Mutating a minibinder against a hydrogenase maturation protease

The target is a hydrogenase maturation protease from an Elusimicrobiota bacterium: MNVEPISIIKEFIKNKKVVFVGIGNTLKGDDGVGCFFVEELSKKIKNDNVNFINAGVCLENYLSKIVKLNPEIVIFVDAYRTKEVSAPYLLLNKDEIQNSTFSTHNISLSTIIEFLKKELYNTQFYVFAIKPKVFKLQQEICEETKKLVDTIIKGVLG

The starting minibinder is: MKKLTKKEQKRLFKKYKKVYEIMAEQDKRYFKRLVKEGKAEKAFEMLEKLYKIGLKLFGKRFLEN

Structure prediction before any mutation:
């Protein structure tokens, strides 16, 4: 059953070795919200067990780094790209990612997770999906989306 | 990737079979759809990209079994 996502992340940060991995293109407005979240959270957490990777559009270049960190939890942070869900954010586990209405275009995050599991077989994988307010080319992340991120971070830290 | 004959597709699939087996089911379905739609080149480009990722993570031995 669905437990509130911010509460879950807060418990992970408190009790586990966690890596946050930001995904998205910051040159495409709110598509970069995952990277923005990871960057902003990294400024406010000073905990040796919590690491941050801003992967942008090149996640495949950071897979070795994720493996070397040997985390207990990996949280990919990305924009939520389907119109079928109205929630402002979701925390999805491995099984939910496979059943998601996310894009089936190109190599999926699910396949990347399967590769990582070959080295990180005890690691739990999640996607924290943040619903963008605007997907406009050549725009910064909008103020409403920045406000949402700030609210989430306050909850995670509170 | 250039146009692929059916013979070349069979050879490449044998080369990349281990990578295909690791793929999540949704990516396997996408691969199969691309081949069925006559877009085999795009399908095998996806496998080649994954093969390179596998080499970087696991070294050559993993992909030869």
């Amino acid at each position: 059953m669905n437990v509130e996502p911010i509460s879950i992340i807060k418990e992970f940060i408190k009790n586990k070795k966690v890596v946050f991995v930001g995904i998205g293109n910051t040159l495409k407005g709110d598509d970069g919200v995952g990277c923005f979240f990871v960057e902003e959270l990294s400024k406010k957490i000073k905990n040796d067990n919590v690491n941050f990777i801003n992967a942008g559009v090149c996640l495949e270049n950071y897979l070795s780094k994720i493996v070397k960190l040997n985390p207990e939890i990996v949280i990919f942070v990305d924009a939520y790209r389907t119109k079928e869900v109205s929630a402002p954010y979701l925390l999805l586990n491995k099984d939910e990612i496979q059943n998601s209405t996310f894009s089936t275009h190109n190599i999926s995050l699910s396949t990347i997770i399967e590769f990582l599991k070959k080295e990180l077989y005890n690691t739990q994988f999640y996607v924290f999906a943040i619903k963008p307010k605007v997907f406009k080319l050549q725009q910064e992340i909008c103020e409403e989306t920045k406000k949402l991120v700030d609210t989430i971070i306050k909850g995670v830290l509170g | 990737m250039k146009k692929l004959t059916k013979k070349e597709q069979k050879r490449l699939f044998k080369k990349y079979k281990k990578v295909y087996e690791i793929m999540a089911e949704q990516d396997k379905r996408y691969f199969k759809r691309l081949v069925k739609e006559g877009k085999a080149e795009k399908a095998f480009e996806m496998l080649e990209k994954l093969y390179k990722i596998g080499l970087k993570l696991f070294g050559k031995r993993f992909l030869e079994n």

The site spans two helical stretches of the target, around E60 to L63 and S110 to E119, and a loop holding I107 and S108. The binder meets it with three helices and the loop after its first helix. All structures and binding effects here are model predictions, so experiments might show something different. Each step mutates the parent sequence, meaning the best design so far, and is compared with it.

Step 1. Problem: Y30, in the binder's second helix, only grazes target T104, H105 and N106. Is the target predicted to be bound less tightly after Y30→F? Solution: No, about equally tightly. F30 still brushes target N106, and the lost hydroxyl probably contributes little at this edge of the site. The parent sequence keeps Y30.

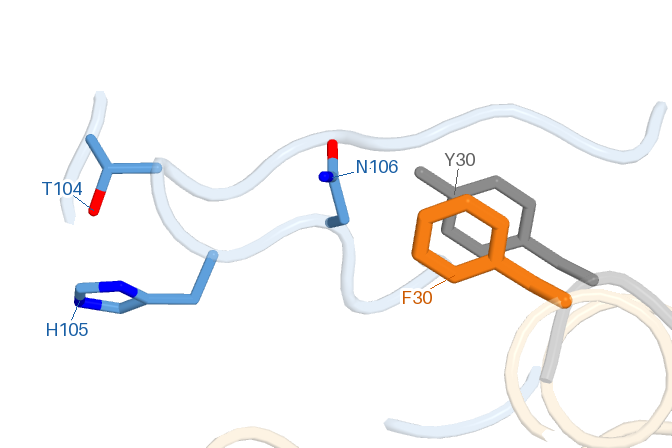
Y30→F near target T104, H105 and N106, with the old side chain gray, the new one orange and target residues blue. In every panel, a dashed line is a polar contact in that particular model; the text counts only contacts that most of the models share.

Step 2. Problem: In the binder's third helix, I53 rests against target E60 and F115, while K56 skims target N61 and S64. Does I53→K/K56→E reduce the binder's predicted affinity? Solution: Yes, affinity seems to decrease, and the model cannot place the binder reliably. A charge beside the target's F115 ring may be unwelcome, as may an acid near its E60, but the two effects cannot be separated. Neither mutation is kept.

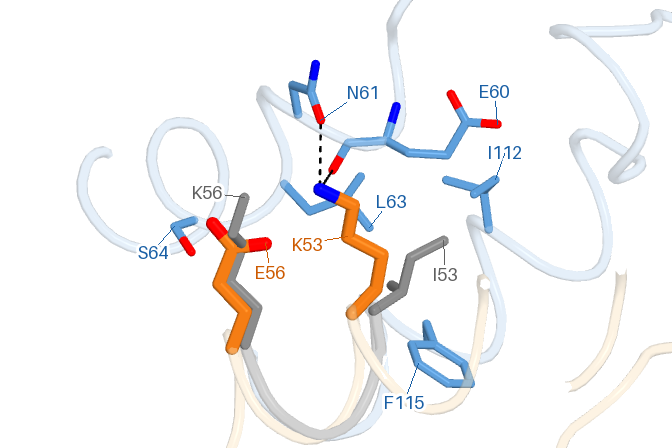
I53→K/K56→E with target E60, N61, S64 and F115.

Step 3. Problem: D27, in the binder's second helix, lies against target S108 and hydrogen-bonds to its side chain, its backbone and target T111. Could D27→E cost the binder some of its modelled grip? Solution: Yes, the grip loosens, and no dependable binding arrangement emerges. Glutamate keeps the charge but is one carbon longer, so it probably overshoots these partners. D27 stays.

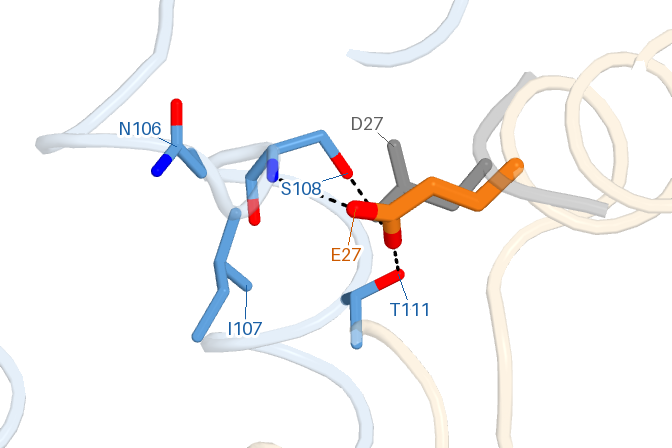
D27→E with target N106, I107, S108 and T111.

Step 4. Problem: K49, in the binder's third helix, leans on target I107. Will the modelled binding be less tight after K49→R? Solution: No, it is tighter. R49 keeps the I107 contact and adds a hydrogen bond to the backbone of target H105. Arginine's long reach and broad, hydrogen-donating tip likely suit this loop. The mutation enters the parent sequence.

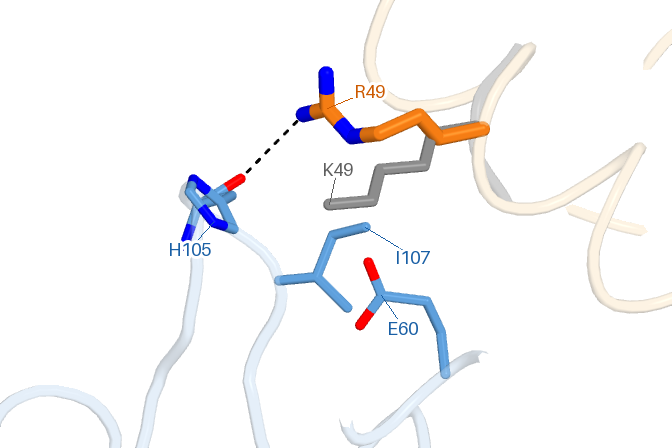
K49→R with target E60, H105 and I107.

Step 5. Problem: L57, farther along the binder's third helix, sits against target L63, S64 and F115. Does L57→A reduce the computed affinity? Solution: No, affinity seems to increase. A57 retains only target L63, but the binder's F58 now reaches target L63 and V67 while leaving K118. Binder Q26 and D27 give up some contact with target S108. The smaller side chain apparently lets the neighbouring ring settle onto a hydrophobic patch. A57 is carried forward.

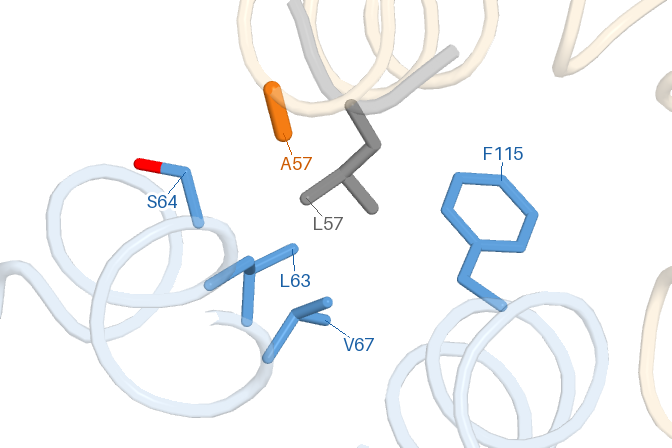
L57→A with target L63, S64, V67 and F115.

Step 6. Problem: A24, in the binder's loop, touches target S110 and hydrogen-bonds through its backbone to target T111. Binder I53 now contacts target E60 and I107. Could A24→Y/I53→N cost some predicted grip? Solution: Yes, the grip loosens greatly, and the binder's placement becomes uncertain. Tyrosine may be too bulky for so close an approach, and asparagine removes a nonpolar surface, so either could be responsible. Both are discarded.

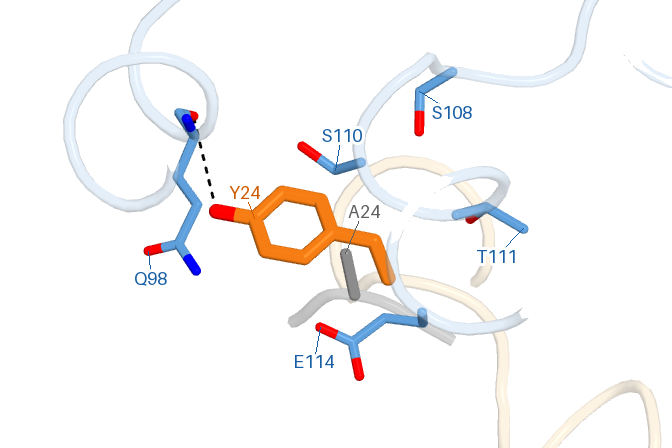
A24→Y with target S108, S110, T111 and E114.

Step 7. Problem: In the binder's third helix, E48 has no lasting contact with the target, and G54 just brushes target F115. Is the target expected to be bound less tightly after E48→K/G54→F? Solution: Yes, less tightly. K48 makes no lasting contact either. F54 meets target L63, T111 and F115, but binder R49 loses target I107 and binder L50 loses target F115. The ring may crowd its neighbours, although the charge reversal could also matter. The parent sequence is unchanged.

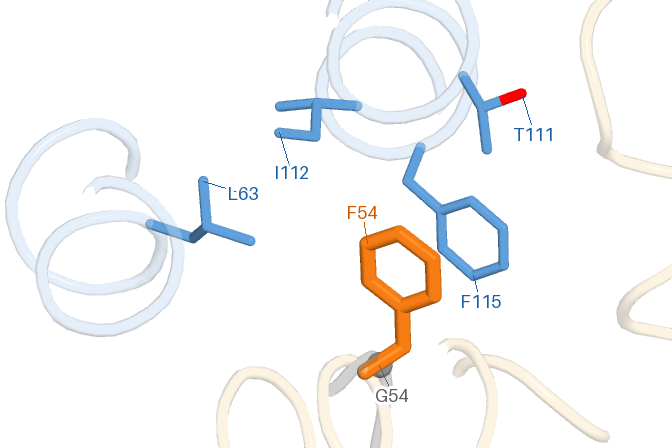
G54→F with target L63, T111, I112 and F115.

Step 8. Problem: Binder A24 still sits against target S110, with its backbone bonded to target T111, and binder G54 hardly reaches target F115. Does A24→S/G54→A reduce the predicted affinity? Solution: No, affinity seems to increase. S24 keeps alanine's contacts and adds hydrogen bonds to target S110 and T111, while A54 rests on target F115. Binder F62 gains target K118 and E119, although binder R49 and L50 come away from target I107 and binder Q26 loses a bond to target S110. A small hydroxyl plausibly suits the polar patch, and a methyl the aromatic ring, but neither earns the credit alone. Both join the parent sequence.

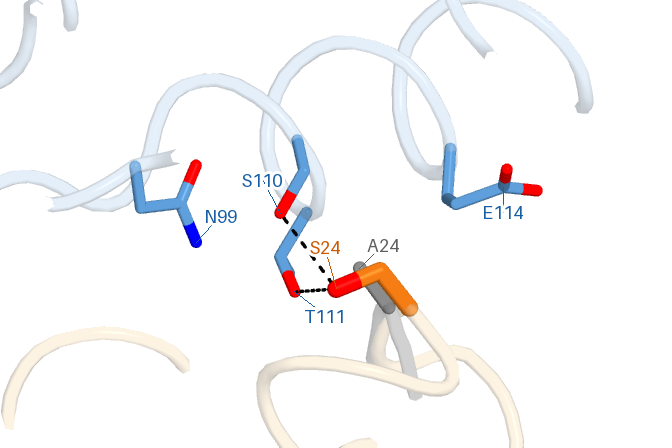
A24→S with target N99, S110, T111 and E114.

Step 9. Problem: L50, in the binder's third helix, covers target T111 and F115. Could L50→S cost the binder some of its computed grip? Solution: Yes, the grip loosens. S50 scarcely reaches target F115, and binder F58 loses target V67. Serine is probably too short and polar to replace leucine against the ring. L50 stays.

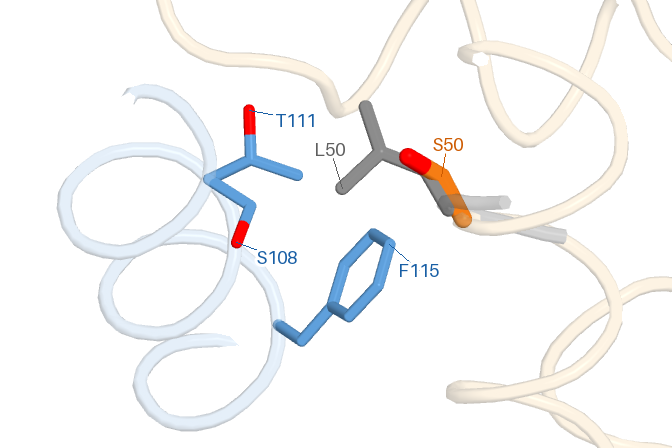
L50→S with target S108, T111 and F115.

Step 10. Problem: Binder A57 touches target L63. Is the target predicted to be bound less tightly after A57→L restores the original residue? Solution: Yes, much less tightly. L57 contacts target L63 and F115, but binder F58 shifts from target L63 and V67 back to K118, and binder F62 loses target F115. As in step 5, leucine appears to take room that F58 uses better. A57 stays.

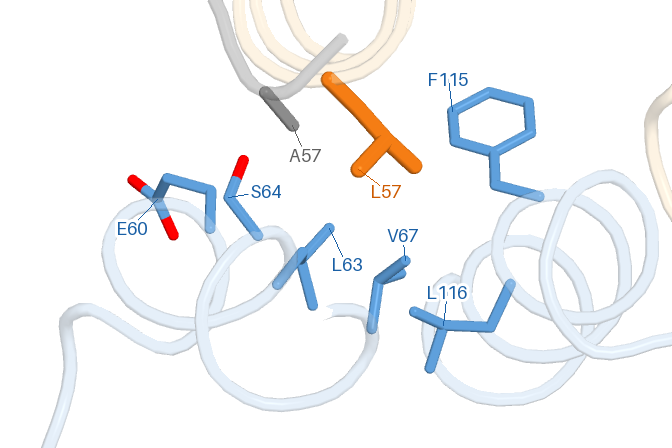
A57→L with target L63, S64, V67 and F115.

Step 11. Problem: Binder R49 now forms a salt bridge with target E60 and lies along target N106, hydrogen-bonding to its backbone. Binder A57 touches target L63. Does R49→Q/A57→L reduce the modelled affinity? Solution: Yes, affinity seems to decrease. Neutral Q49 has no salt bridge and only skims target I107. L57 adds target F115, while binder F58 again loses target L63 and V67 and binder I22 loses target E114. The drop is smaller than with A57→L alone, which the contacts do not explain, so no cost can be assigned to glutamine. Neither mutation is kept.

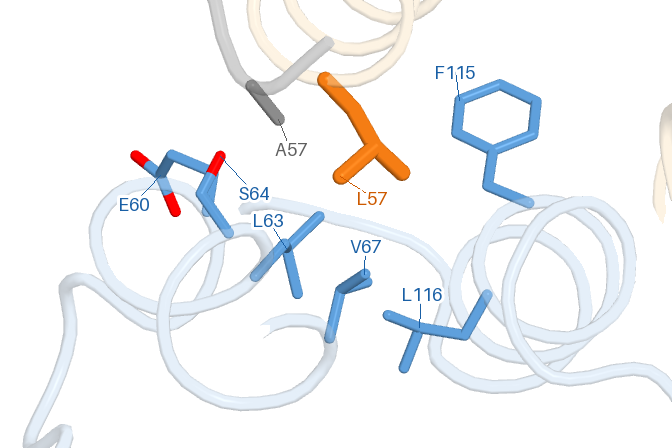
A57→L with target E60, L63, V67 and F115.

Step 12. Problem: V19, in the binder's first helix, rests against target F115. Could V19→P cost some of the predicted grip? Solution: Yes, the grip loosens greatly. P19 only grazes the ring, and binder S24 loses its bond to target S110, even though binder R49 and L50 regain target I107. Proline lacks the backbone hydrogen a helix relies on, so it may distort the approach to the binding loop. V19 stays.

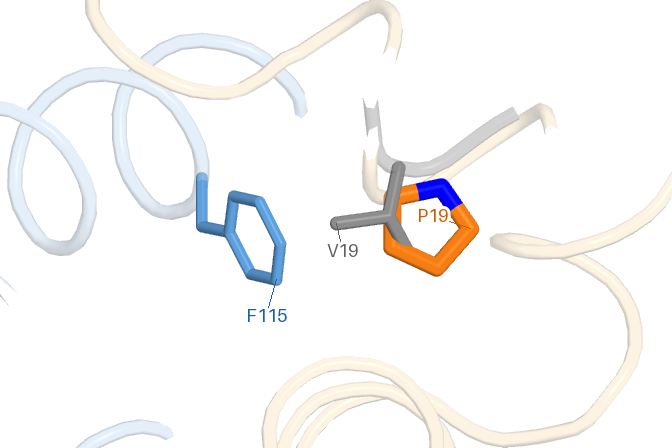
V19→P with target F115.

Step 13. Problem: Binder L50 lies over target T111 and F115, and binder K56 now hydrogen-bonds to target N61. Will the computed binding be less tight after L50→S/K56→Q? Solution: Yes, much less tight. S50 makes only glancing contact with target I107 and F115, while Q56 keeps the bond to N61. The loss exceeds that of L50→S alone, hinting that lysine's charge near target E60 helps, though the contacts do not show this. Both mutations are dropped.

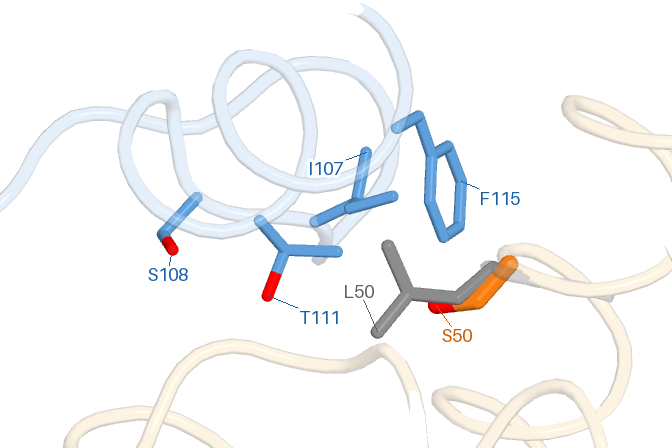
L50→S with target I107, S108, T111 and F115.

Step 14. Problem: S24, in the binder's loop, nestles against target S110 and hydrogen-bonds to it and to target T111. Does S24→L reduce the expected affinity? Solution: Yes, affinity seems to decrease sharply, and the model finds no convincing complex. Leucine has no hydroxyl, but neither does the tolerated alanine, so bulk is the likelier cause. That also fits the tyrosine of step 6. S24 stays.

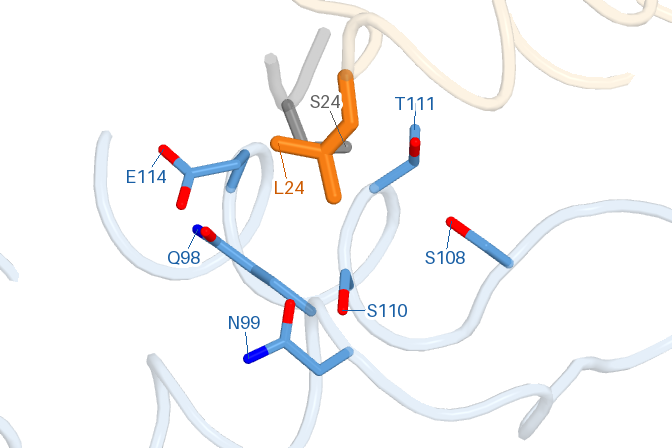
S24→L with target N99, S108, S110 and T111.

Step 15. Problem: Binder V19 and L50 both contact target F115, and L50 also meets target T111. Could V19→P/L50→S cost some modelled grip? Solution: Yes, the grip loosens greatly. P19 has no persistent contact, and S50 merely brushes target I107, T111 and F115. Binder I22 loses target E114 and binder F62 loses target E119. New bonds from binder Q26 and D27 to target S110 and S108 apparently cannot make up for uncovering the ring. Each mutation also fares worse on its own, and neither is kept.

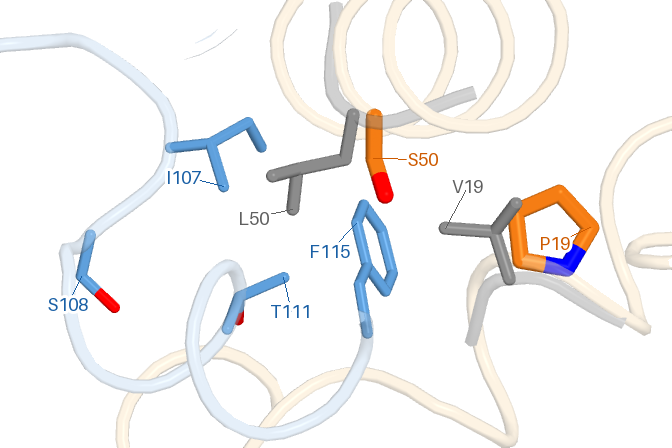
V19→P/L50→S with target I107, T111 and F115.

Step 16. Problem: I22, in the binder's first helix, sits among target E114, F115 and K118. Is the target predicted to be bound less tightly after I22→T? Solution: Yes, less tightly. T22 touches the same residues, but binder F58 loses target V67 and binder F62 loses target E119. Smaller, more polar threonine probably covers the ring and its flanking side chains less well. I22 stays.

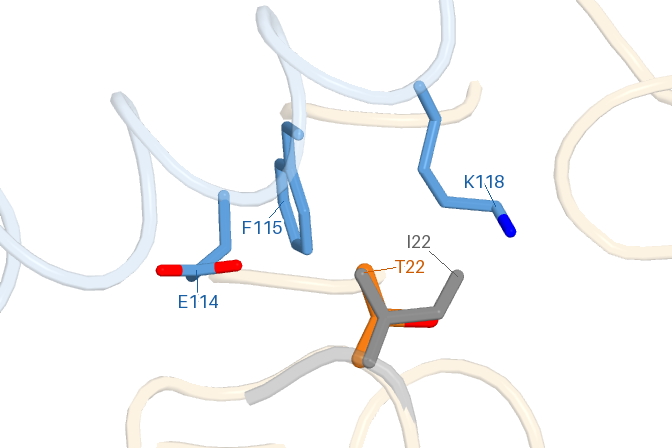
I22→T with target E114, F115 and K118.

Step 17. Problem: Binder K56 hydrogen-bonds to target N61, and binder A57 contacts target L63. Does K56→Q/A57→L reduce the computed affinity? Solution: Yes, affinity seems to decrease sharply. Q56 loses the bond and only skims target E60 and S64. L57 adds target F115, but binder F58 once more leaves target L63 and V67. Binder S24 and D27 gain bonds to target S108, while S24 loses its bond to target S110. A57→L alone gives a similarly large drop, so glutamine's share is unclear. The parent sequence stands.

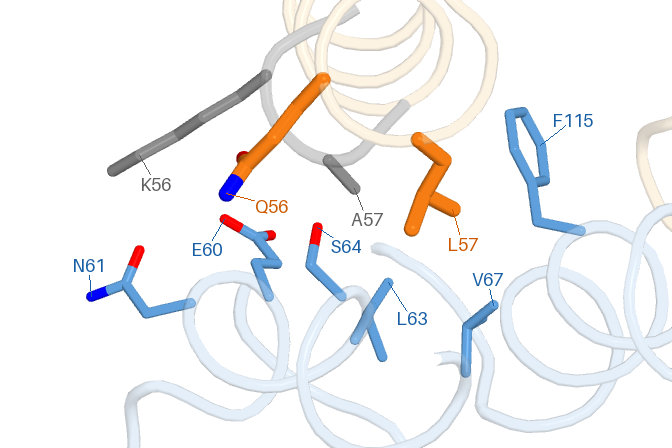
K56→Q/A57→L with target E60, N61, L63, V67 and F115.

Step 18. Problem: Binder D27 hydrogen-bonds to target N99, S108 and T111. Could D27→V cost the binder some of its predicted grip? Solution: Yes, the grip loosens greatly. V27 trades those bonds for nonpolar contact with target I107, and binder S24 loses a bond to target T111. Binder S24 and R29 pick up target Q98, and binder Q26 bonds to target S110, evidently without compensating. Together with step 3, this suggests that the position needs both aspartate's polar tip and its short reach. D27 stays.

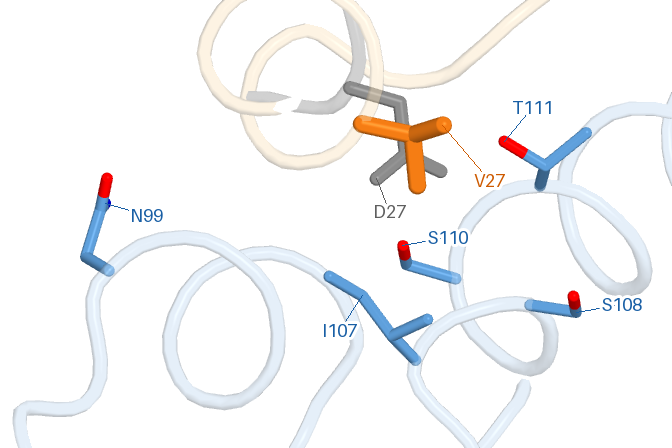
D27→V with target N99, I107, S108 and T111.

The best design is the parent sequence from step 8, which carries A24→S/K49→R/G54→A/L57→A. It is predicted to bind far better than the starting design, with a confidently modelled interface.

Its sequence is: MKKLTKKEQKRLFKKYKKVYEIMSEQDKRYFKRLVKEGKAEKAFEMLERLYKIALKAFGKRFLEN

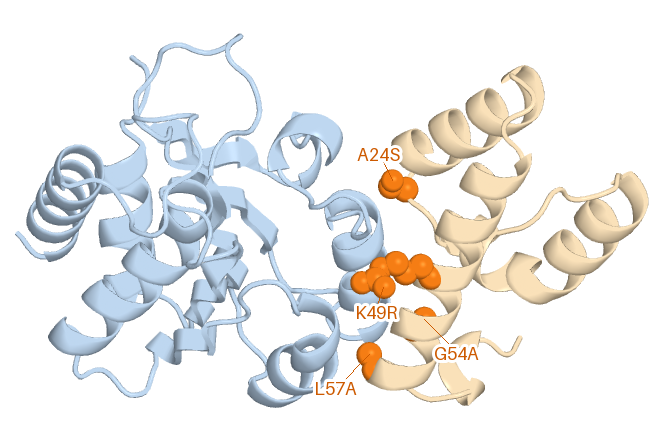
The final complex, with the target pale blue, the binder pale orange and the side chains that differ from the start shown as orange spheres.

The predictions favor a binder that surrounds target F115 with nonpolar side chains, here V19, I22, L50, A54, F58 and F62. Binder positions 22 and 50 do better with large hydrophobic residues than with small polar ones. Position 57 does better small, apparently leaving F58 room to reach target L63 and V67. Alanine also seems to fit position 54, although it is only tested alongside serine at 24.

Against target N99, S108, S110 and T111, the predictions favor short polar side chains: serine at binder position 24 and aspartate at 27, with Q26 bonding to target I97 and N99. Around the rim, binder R49 pairs with target E60, binder I53 rests against that same glutamate, binder K56 bonds to target N61, and binder R61 pairs with target E119. Of these rim residues, only R49 has a benefit shown by a single mutation.

The predictions argue against bulk at binder positions 24 and 57, proline at 19, and a longer or nonpolar residue at 27. With less certainty, because these mutations come in pairs, they also disfavor a large ring at 54 and polar or charged residues at 53.